A tyrosine on a helix of SlyA, a transcriptional regulator from Bacillota, offers an aromatic surface in a site otherwise rich in charged side chains. The binder is a 114-residue nanobody. All structures and binding effects described here are computed, not measured.

Target sequence: MEEKVLIGFLIKQIHIAFETRCHKNLQRYNLTPSQMDVLLYLKKHEEDTLTQRDLETGLTLKNPTVTGLLNRLEEKGFITREQNLNDKRSKFIKMTDKSERVLEDAYLYIQELDAKMLNGISEEEQEQLFKHIYKILDNLK

Starting nanobody: QVQLQESGGGLVQAGGSLRLSCAASGSIRGIKNYGWYRQAPGKQREFVAISLKLSTRYAGSVKGRFTISRDNAKNTVYLQMNSLEPEDTAVYYCNVFLEFGLYWGQGTQVTVSA

Computed backbone of the complex, before any changes:
Amino acid sequence: MEEKVLIGFLIKQIHIAFETRCHKNLQRYNLTPSQMDVLLYLKKHEEDTLTQRDLETGLTLKNPTVTGLLNRLEEKGFITREQNLNDKRSKFIKMTDKSERVLEDAYLYIQELDAKMLNGISEEEQEQLFKHIYKILDNLK
Amino acid sequence: QVQLQESGGGLVQAGGSLRLSCAASGSIRGIKNYGWYRQAPGKQREFVAISLKLSTRYAGSVKGRFTISRDNAKNTVYLQMNSLEPEDTAVYYCNVFLEFGLYWGQGTQVTVSA
Repeated sequence: MEEKVLIGFLIKQIHIAFETRCHKNLQRYNLTPSQMDVLLYLKKHEEDTLTQRDLETGLTLKNPTVTGLLNRLEEKGFITREQNLNDKRSKFIKMTDKSERVLEDAYLYIQELDAKMLNGISEEEQEQLFKHIYKILDNLK
Repeated sequence: QVQLQESGGGLVQAGGSLRLSCAASGSIRGIKNYGWYRQAPGKQREFVAISLKLSTRYAGSVKGRFTISRDNAKNTVYLQMNSLEPEDTAVYYCNVFLEFGLYWGQGTQVTVSA
């Protein structure tokens, strides 16, 4: 008789292991996961001009939470706030070169971690794995 | 959805040069990171080069011989490969890492004969 773990619990275990490694890596840069989420959102929209309200909407977070995250990020040199010449009550949020370098290192780290997770799985097997995982996601919609 | 198309592969003698191109299309807003990887027969896919916003990096085995560059206006990344050696024979893939997605091209064959 073969014992099987329910797929949802297995996926949760994989997610926890992945996040644990990512969170440990963030400690090298003095960043919390929530602060990194802000930086990732800014990177996603770096061709846009974003304000704090845009972040509140995009991250689905309350104003005091976003204010605290931005203050900490600014104190640590990860962002700056620039005056909006058309509306002095609003400031644009920009990433610094320090943030860009951390995101570059994180990008490389994530690619290496992804390769490690897929080690020993052939390209053909990976195609089937991803196909099935996407089907599982679709079933939950 | 992002689509990547490699081109420029082919057969070349050892010591020769090739220039690979990878054009990105689709939902490509905000792509800042382009990479080149390769996979020789029977081996794992391995890193070759990456172009980041502030830096470039190369695998040790290609450093000094390969140069990554890009044209952001055309959403295209290039890999100039000089002083090619038979061990550079592989299928070459480009990729982009955009937000939470890793997107790969179909690959282009590079064959270096002795």

Numbering is sequential along each chain, with no antibody scheme applied. That tyrosine is the target's Y107, and its helical stretch also carries D97, E100, R101, E104, D105, L108 and Q111. The nanobody's CDR2 lies along this stretch, while CDR1 reaches toward the target's K43, E46 and E47. Each step makes one or more substitutions in the running best, initially the starting nanobody.

Step 1 combines K32H in CDR1 with L52Y and S55H in CDR2. K32 rests against the target's K43 and E46 and pairs with E47, L52 lies on E104 and Y107, and S55 hydrogen-bonds to E104. I'd call this combination a heavy loser for predicted binding. The variant has no reliable pose, so its contacts are unknown and no single substitution can be blamed.

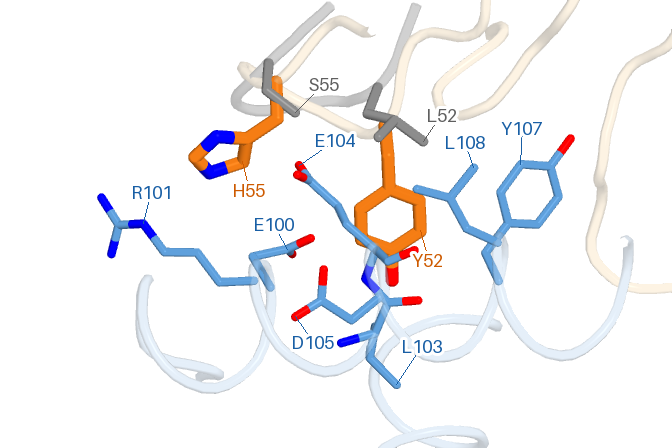
L52Y and S55H near the target's E104, Y107 and L108, laid onto the earlier pose, with old side chains gray, new ones orange and target residues blue. The close-ups each come from a single predicted structure, whose polar contacts are dashed; the text follows the consensus of the predictions, so the two can differ.

Step 2 tries S55T alone, at the serine that hydrogen-bonds to the target's E104. Following S55T, the nanobody is predicted to bind about as strongly as before. Threonine keeps that bond and adds one through the backbone. The shared hydroxyl probably does the same job in both residues, and the running best keeps its serine.

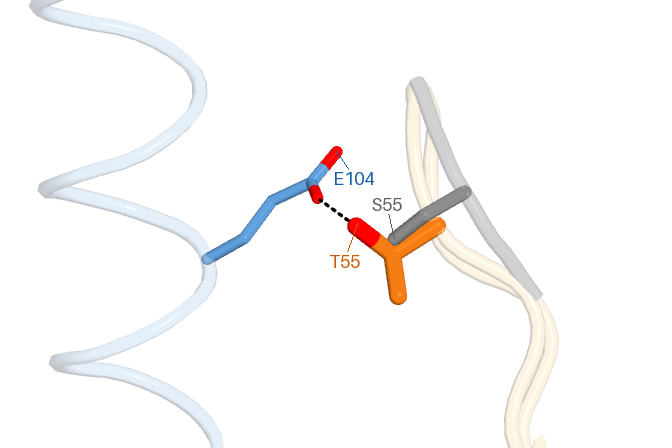
S55T beside the target's E104.

Step 3 is N33S in CDR1, where the asparagine rests on the target's Y107. The predicted outcome is a gain of affinity, and the variant becomes the running best. S33 hydrogen-bonds to the target's Q111, while the binder's K32 settles onto Y107 and its F97 onto Q111. The binder's Y37 loses its bond to Q111, and K53 its salt bridge to E100. The smaller serine may let neighbouring side chains fit more closely around the helix.

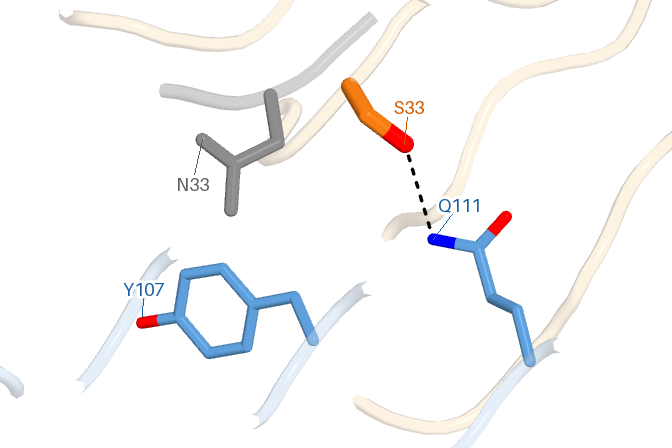
N33S with the target's Y107 and Q111.

Step 4 makes F97L in CDR3, whose phenylalanine now lies against the target's Y107 and Q111. Predicted affinity for the F97L variant goes down. Leucine still touches Y107 but no longer Q111, and a new hydrogen bond from framework Q44 to the target's N119 does not compensate. Hydrophobicity alone seems insufficient here, perhaps because it takes a flat ring to span both residues.

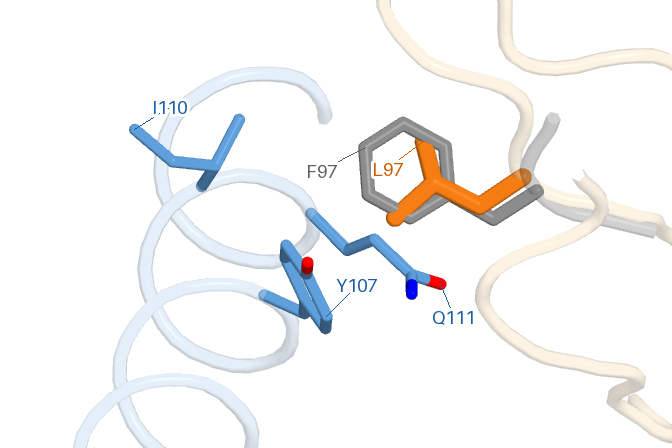
F97L with the target's Y107, I110 and Q111.

Step 5 replaces the same ring, which spans the target's Y107 and Q111, through F97D. In silico, the variant's affinity declines relative to the running best. Aspartate touches Y107 and hydrogen-bonds to it, but the binder's S33 and L102 both let go of Q111, and K32 leaves Y107. A short, charged side chain probably cannot support the packing around it, and is costly to shield from water.

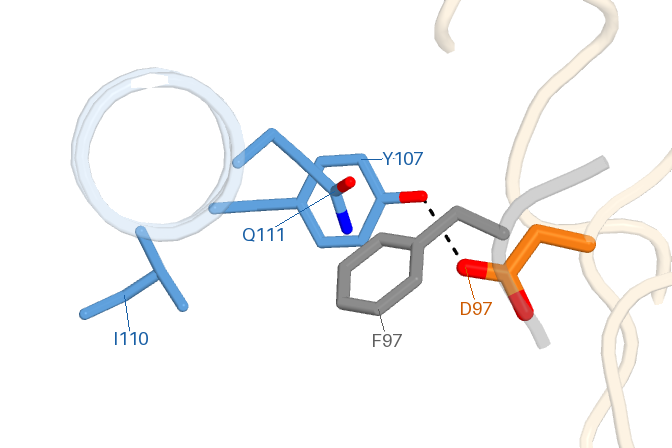
F97D with the target's Y107, I110 and Q111.

Step 6 brings together K32Y, K53R and L102G, one in each CDR. K32 lies on the target's Y107 and L102 on Q111. K53 pairs with E46, sits near the like-charged K43, rests on E100 and makes a backbone hydrogen bond to E104. With these three on the binder, predicted binding is far down against the running best. No dependable pose emerges to show which substitution is responsible.

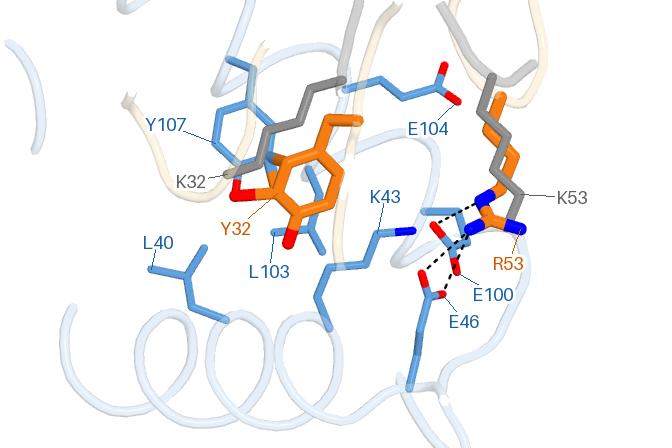
K53R and K32Y near the target's K43, E46, E100, E104 and Y107.

Step 7 is L54K in CDR2. The leucine lies against the target's E100 and E104, with a backbone hydrogen bond to E104. I'd call L54K a major loser in terms of predicted binding. Lysine keeps the backbone bond and forms a salt bridge with the target's D97, but gives up the packing on both glutamates, and neighbouring K53 also comes off E100. Despite the surrounding acids, this position seems to be more useful for covering the carbon stems of side chains than for pairing with their charges. The target's nearby R101 may also disfavor a cation.

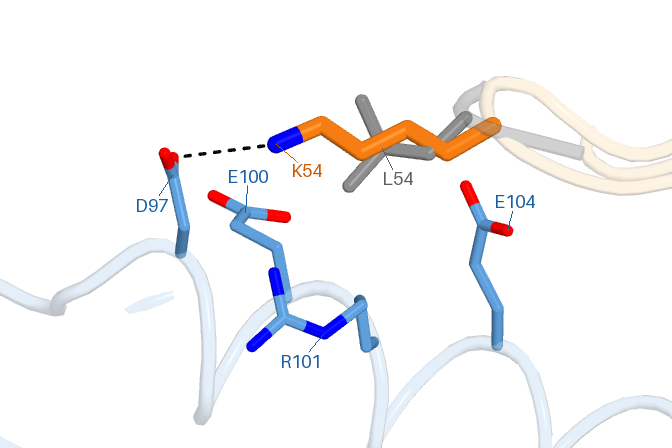
L54K with the target's D97, E100, R101 and E104.

Step 8 combines K32M, L54Y and F97N. K32 touches the target's Y107, L54 touches E100 and E104, and F97 touches Y107 and Q111. Following these substitutions, the nanobody is expected to bind more weakly. The pose shifts: M32 meets the target's K43 and L103, and Y54 spreads over D97, E100, R101 and E104, hydrogen-bonding to D97. N97 retains only Y107, and S33 turns from Q111 to Y107. The loss resembles the earlier ones at binder position 97, though F97N is not isolated.

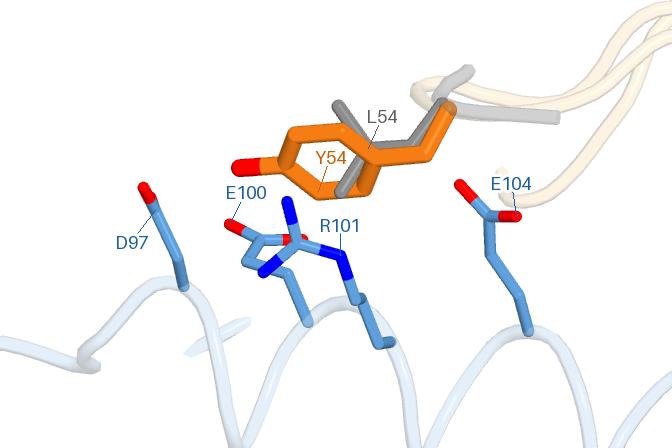
L54Y with the target's D97, E100, R101 and E104.

Step 9 joins L52N, L54Y and F97I. L52 covers the target's E104, Y107 and L108, L54 lies on E100 and E104, and F97 on Y107 and Q111. The predicted outcome is a large loss of affinity. The variant cannot be placed with confidence. Changing three hydrophobic contacts along one helix may be too much at once, but their separate effects are unknown.

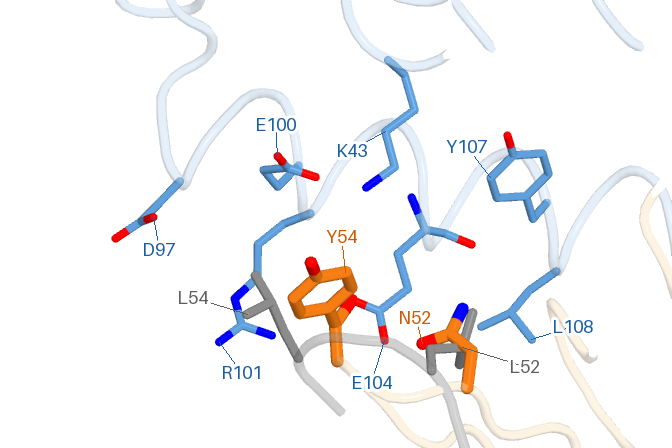
L54Y and L52N near the target's D97, E100, R101, E104, Y107 and L108.

Step 10 tries L54F alone, again at the leucine lying on the target's E100 and E104. Predicted affinity for the L54F variant stays about the same, so the leucine remains. Phenylalanine keeps those contacts and the backbone bond and also reaches R101. The binder's K53 loses E46 and E100, while its R29 pairs with E47. Compared with lysine, this suggests that the position accepts another hydrophobic side chain, with no evident reward for extra size.

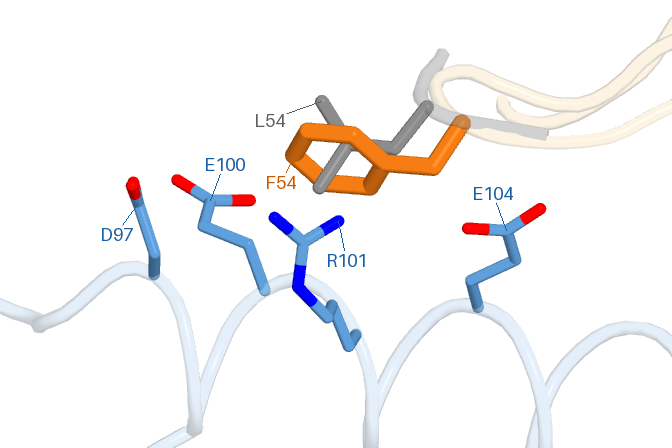
L54F with the target's D97, E100, R101 and E104.

Step 11 makes K32L, at the CDR1 lysine resting on the target's Y107. In silico, its affinity is on par with the running best, which is retained. Leucine touches both K43 and Y107, and the binder's E99 pairs with the target's K44. The positive charge at position 32 appears dispensable, presumably because an aliphatic side chain can replace the lysine's carbon stem.

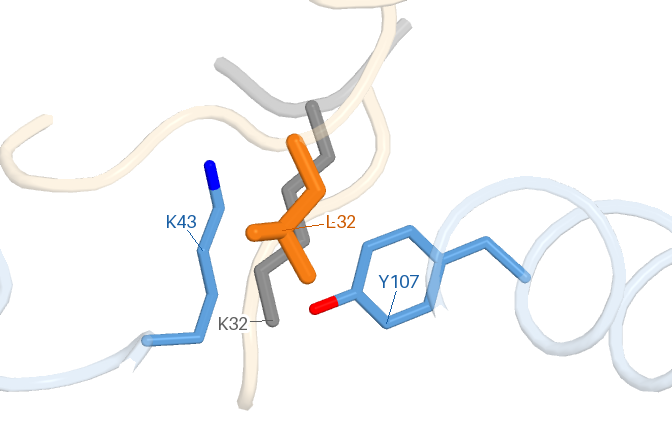
K32L with the target's K43 and Y107.

Step 12 is K32F, replacing the same lysine on the target's Y107. With K32F on the binder, predicted binding is down against the running best. The ring touches K43 and Y107, as leucine does, and new contacts appear elsewhere, including the binder's F100 on the target's L40. However, S33 loses Q111, L52 loses Y107, and R57 loses its salt bridge to D105. A rigid, bulky ring here may pry other parts of the binder off the helix.

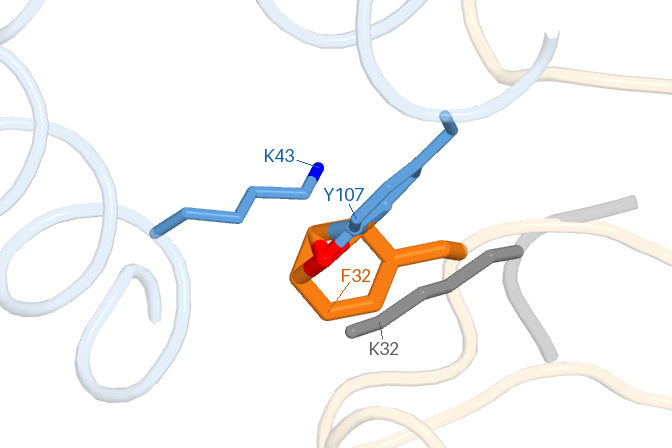
K32F with the target's K43 and Y107.

Step 13 combines S33N, K53V and L54Q. S33 hydrogen-bonds to the target's Q111, K53 pairs with E46 and rests on E100, and L54 lies on E100 and E104. Both CDR2 residues also make backbone bonds to E104. I'd call the set a severe loser for predicted binding. There is no trustworthy pose to inspect. Undoing N33S plausibly contributes, but the shares of the three substitutions cannot be separated.

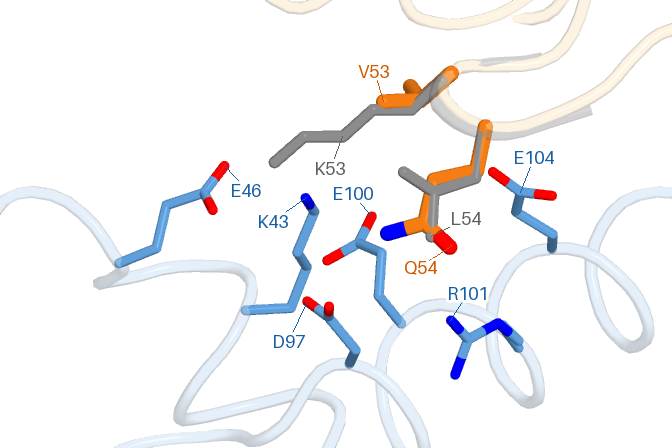
L54Q and K53V near the target's E46, D97, E100 and E104, laid onto the earlier pose.

Step 14 makes L54M, F97W and L102V. L54 touches the target's E100 and E104, F97 spans Y107 and Q111, and L102 rests on Q111. Following these changes, the modelled binding is weaker. Methionine extends over D97, E100, R101 and E104, but tryptophan keeps only Q111 and valine makes no lasting contact. Framework R45 also loses its salt bridge to the target's E123. Poorer CDR3 packing is a likely cause, although neither CDR3 substitution is tested alone.

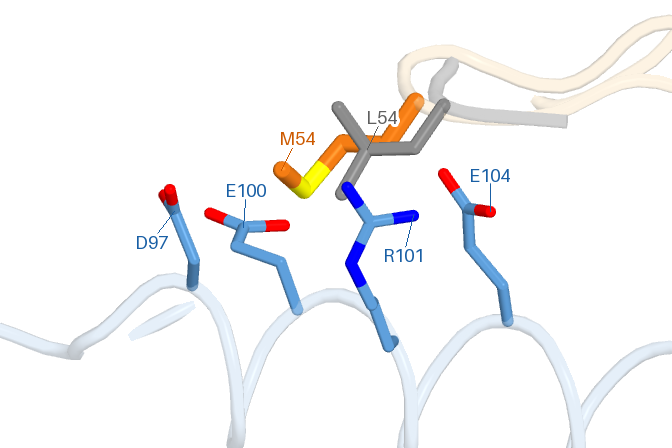
L54M with the target's D97, E100, R101 and E104.

Step 15 is L52F in CDR2, where the leucine covers the target's E104, Y107 and L108. The predicted outcome is a gain of affinity, and L52F is carried forward. Phenylalanine touches the same residues, and the binder's S55 adds a backbone hydrogen bond to E104. The broader ring probably fills this partly hydrophobic patch more fully while leaving the loop well seated.

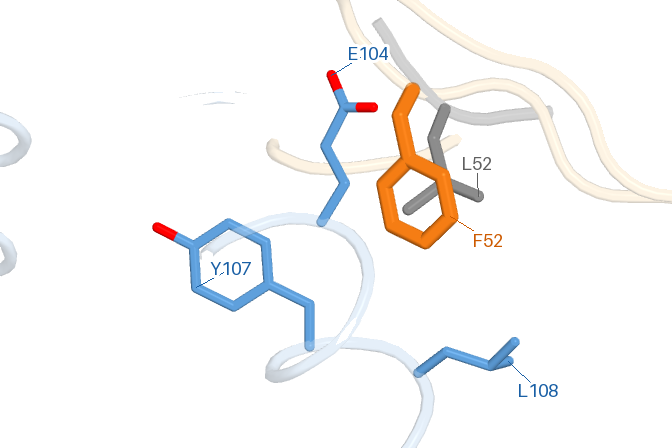
L52F with the target's E104, Y107 and L108.

Step 16 changes CDR1 through I28T, G30R and K32E. Neither I28 nor G30 has a stable contact with the target, and K32 lies on Y107. Predicted affinity for this variant goes up, and all three substitutions join the running best. T28 stays out of contact, while R30 lies against the target's K44 and hydrogen-bonds to its backbone. E32 keeps Y107 and forms a salt bridge with K43, though it also sits near the like-charged E46 and E100. The binder's F100 comes onto Y107 too. The new polar contacts plausibly anchor CDR1, but no one substitution can take the credit.

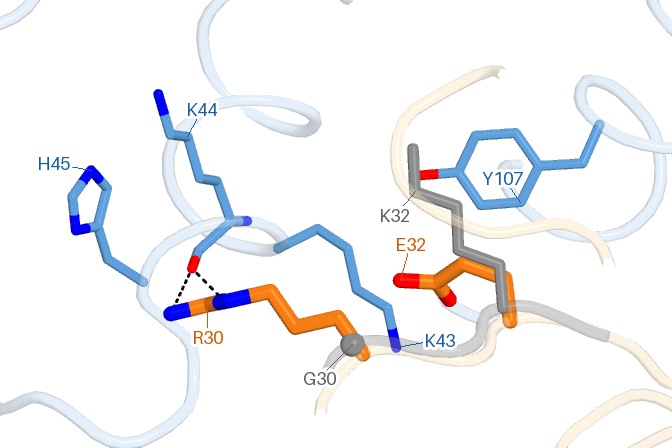
K32E and G30R with the target's K43, K44, H45 and Y107.

Step 17 tries F97R, at the CDR3 ring lying on the target's Y107 and Q111. In silico, affinity falls relative to the running best. Arginine touches only Y107, the binder's E32 and F100 both leave that tyrosine, and L102 leaves Q111. New salt bridges from R30 to the target's E46 and E47 do not make up the difference. As with leucine and aspartate, the loss of a ring that bridges both target residues is the likely cause.

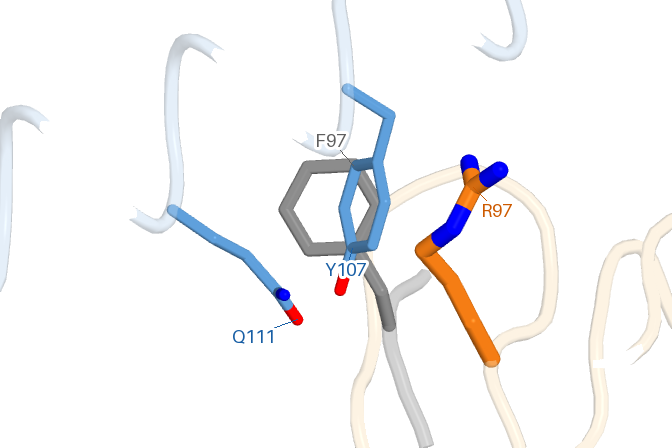
F97R with the target's Y107 and Q111.

Step 18 combines S33V, R57K and F97I. S33 hydrogen-bonds to the target's Q111, R57 in CDR2 pairs with D105 and rests on L108, and F97 spans Y107 and Q111. With these on the binder, predicted binding is sharply down against the running best. K57 preserves the arginine's contacts, but V33 has no steady partner and I97 keeps only Y107. The binder's R30 loses its bond to K44, and E32 and F100 leave Y107. The contacts point toward positions 33 and 97, without establishing either as the cause.

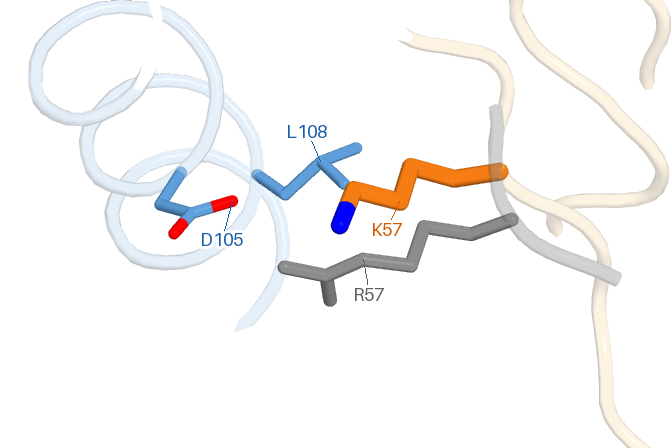
R57K with the target's D105 and L108.

The best design overall is the one from step 16, carrying I28T, G30R, K32E, N33S and L52F. Its modelled interface is confident, and it is predicted to bind far better than the starting nanobody.

Final nanobody: QVQLQESGGGLVQAGGSLRLSCAASGSTRRIESYGWYRQAPGKQREFVAISFKLSTRYAGSVKGRFTISRDNAKNTVYLQMNSLEPEDTAVYYCNVFLEFGLYWGQGTQVTVSA

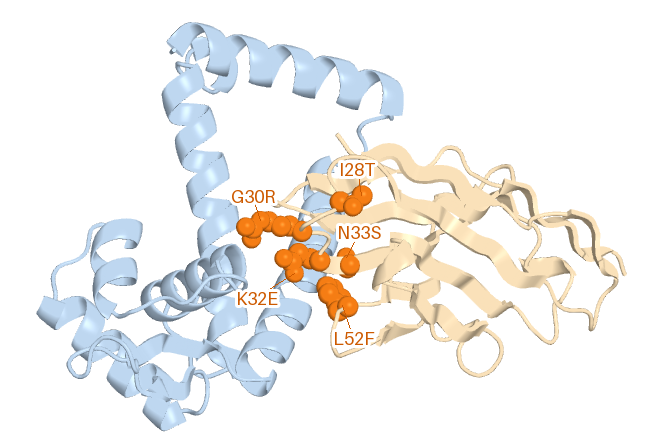
The whole final complex, with the target pale blue, the binder pale orange and side chains that differ from the start as orange spheres.

For this target, the predictions favor close packing around Y107 and Q111. On the binder, that means phenylalanine at 52 over the target's E104, Y107 and L108, and phenylalanine at 97 across Y107 and Q111, flanked by F100 and L102. Position 33 favors a small serine that can hydrogen-bond to Q111. In CDR2, position 54 suits leucine or phenylalanine, and 55 suits serine or threonine, whose hydroxyl reaches the target's E104.

Charged residues line the edges of the favored design. The binder's R29, E32, R45 and R57 pair with the target's E47, K43, E123 and D105 respectively, and R30 reaches the backbone of K44. The support for R30 and E32 applies to them as a set with T28.

The predictions argue against replacing the binder's F97, putting lysine at 54, or putting phenylalanine at 32. More generally, they disfavor trading packing along the helix for an extra salt bridge or hydrogen bond, even where the target's acidic surface seems to invite one.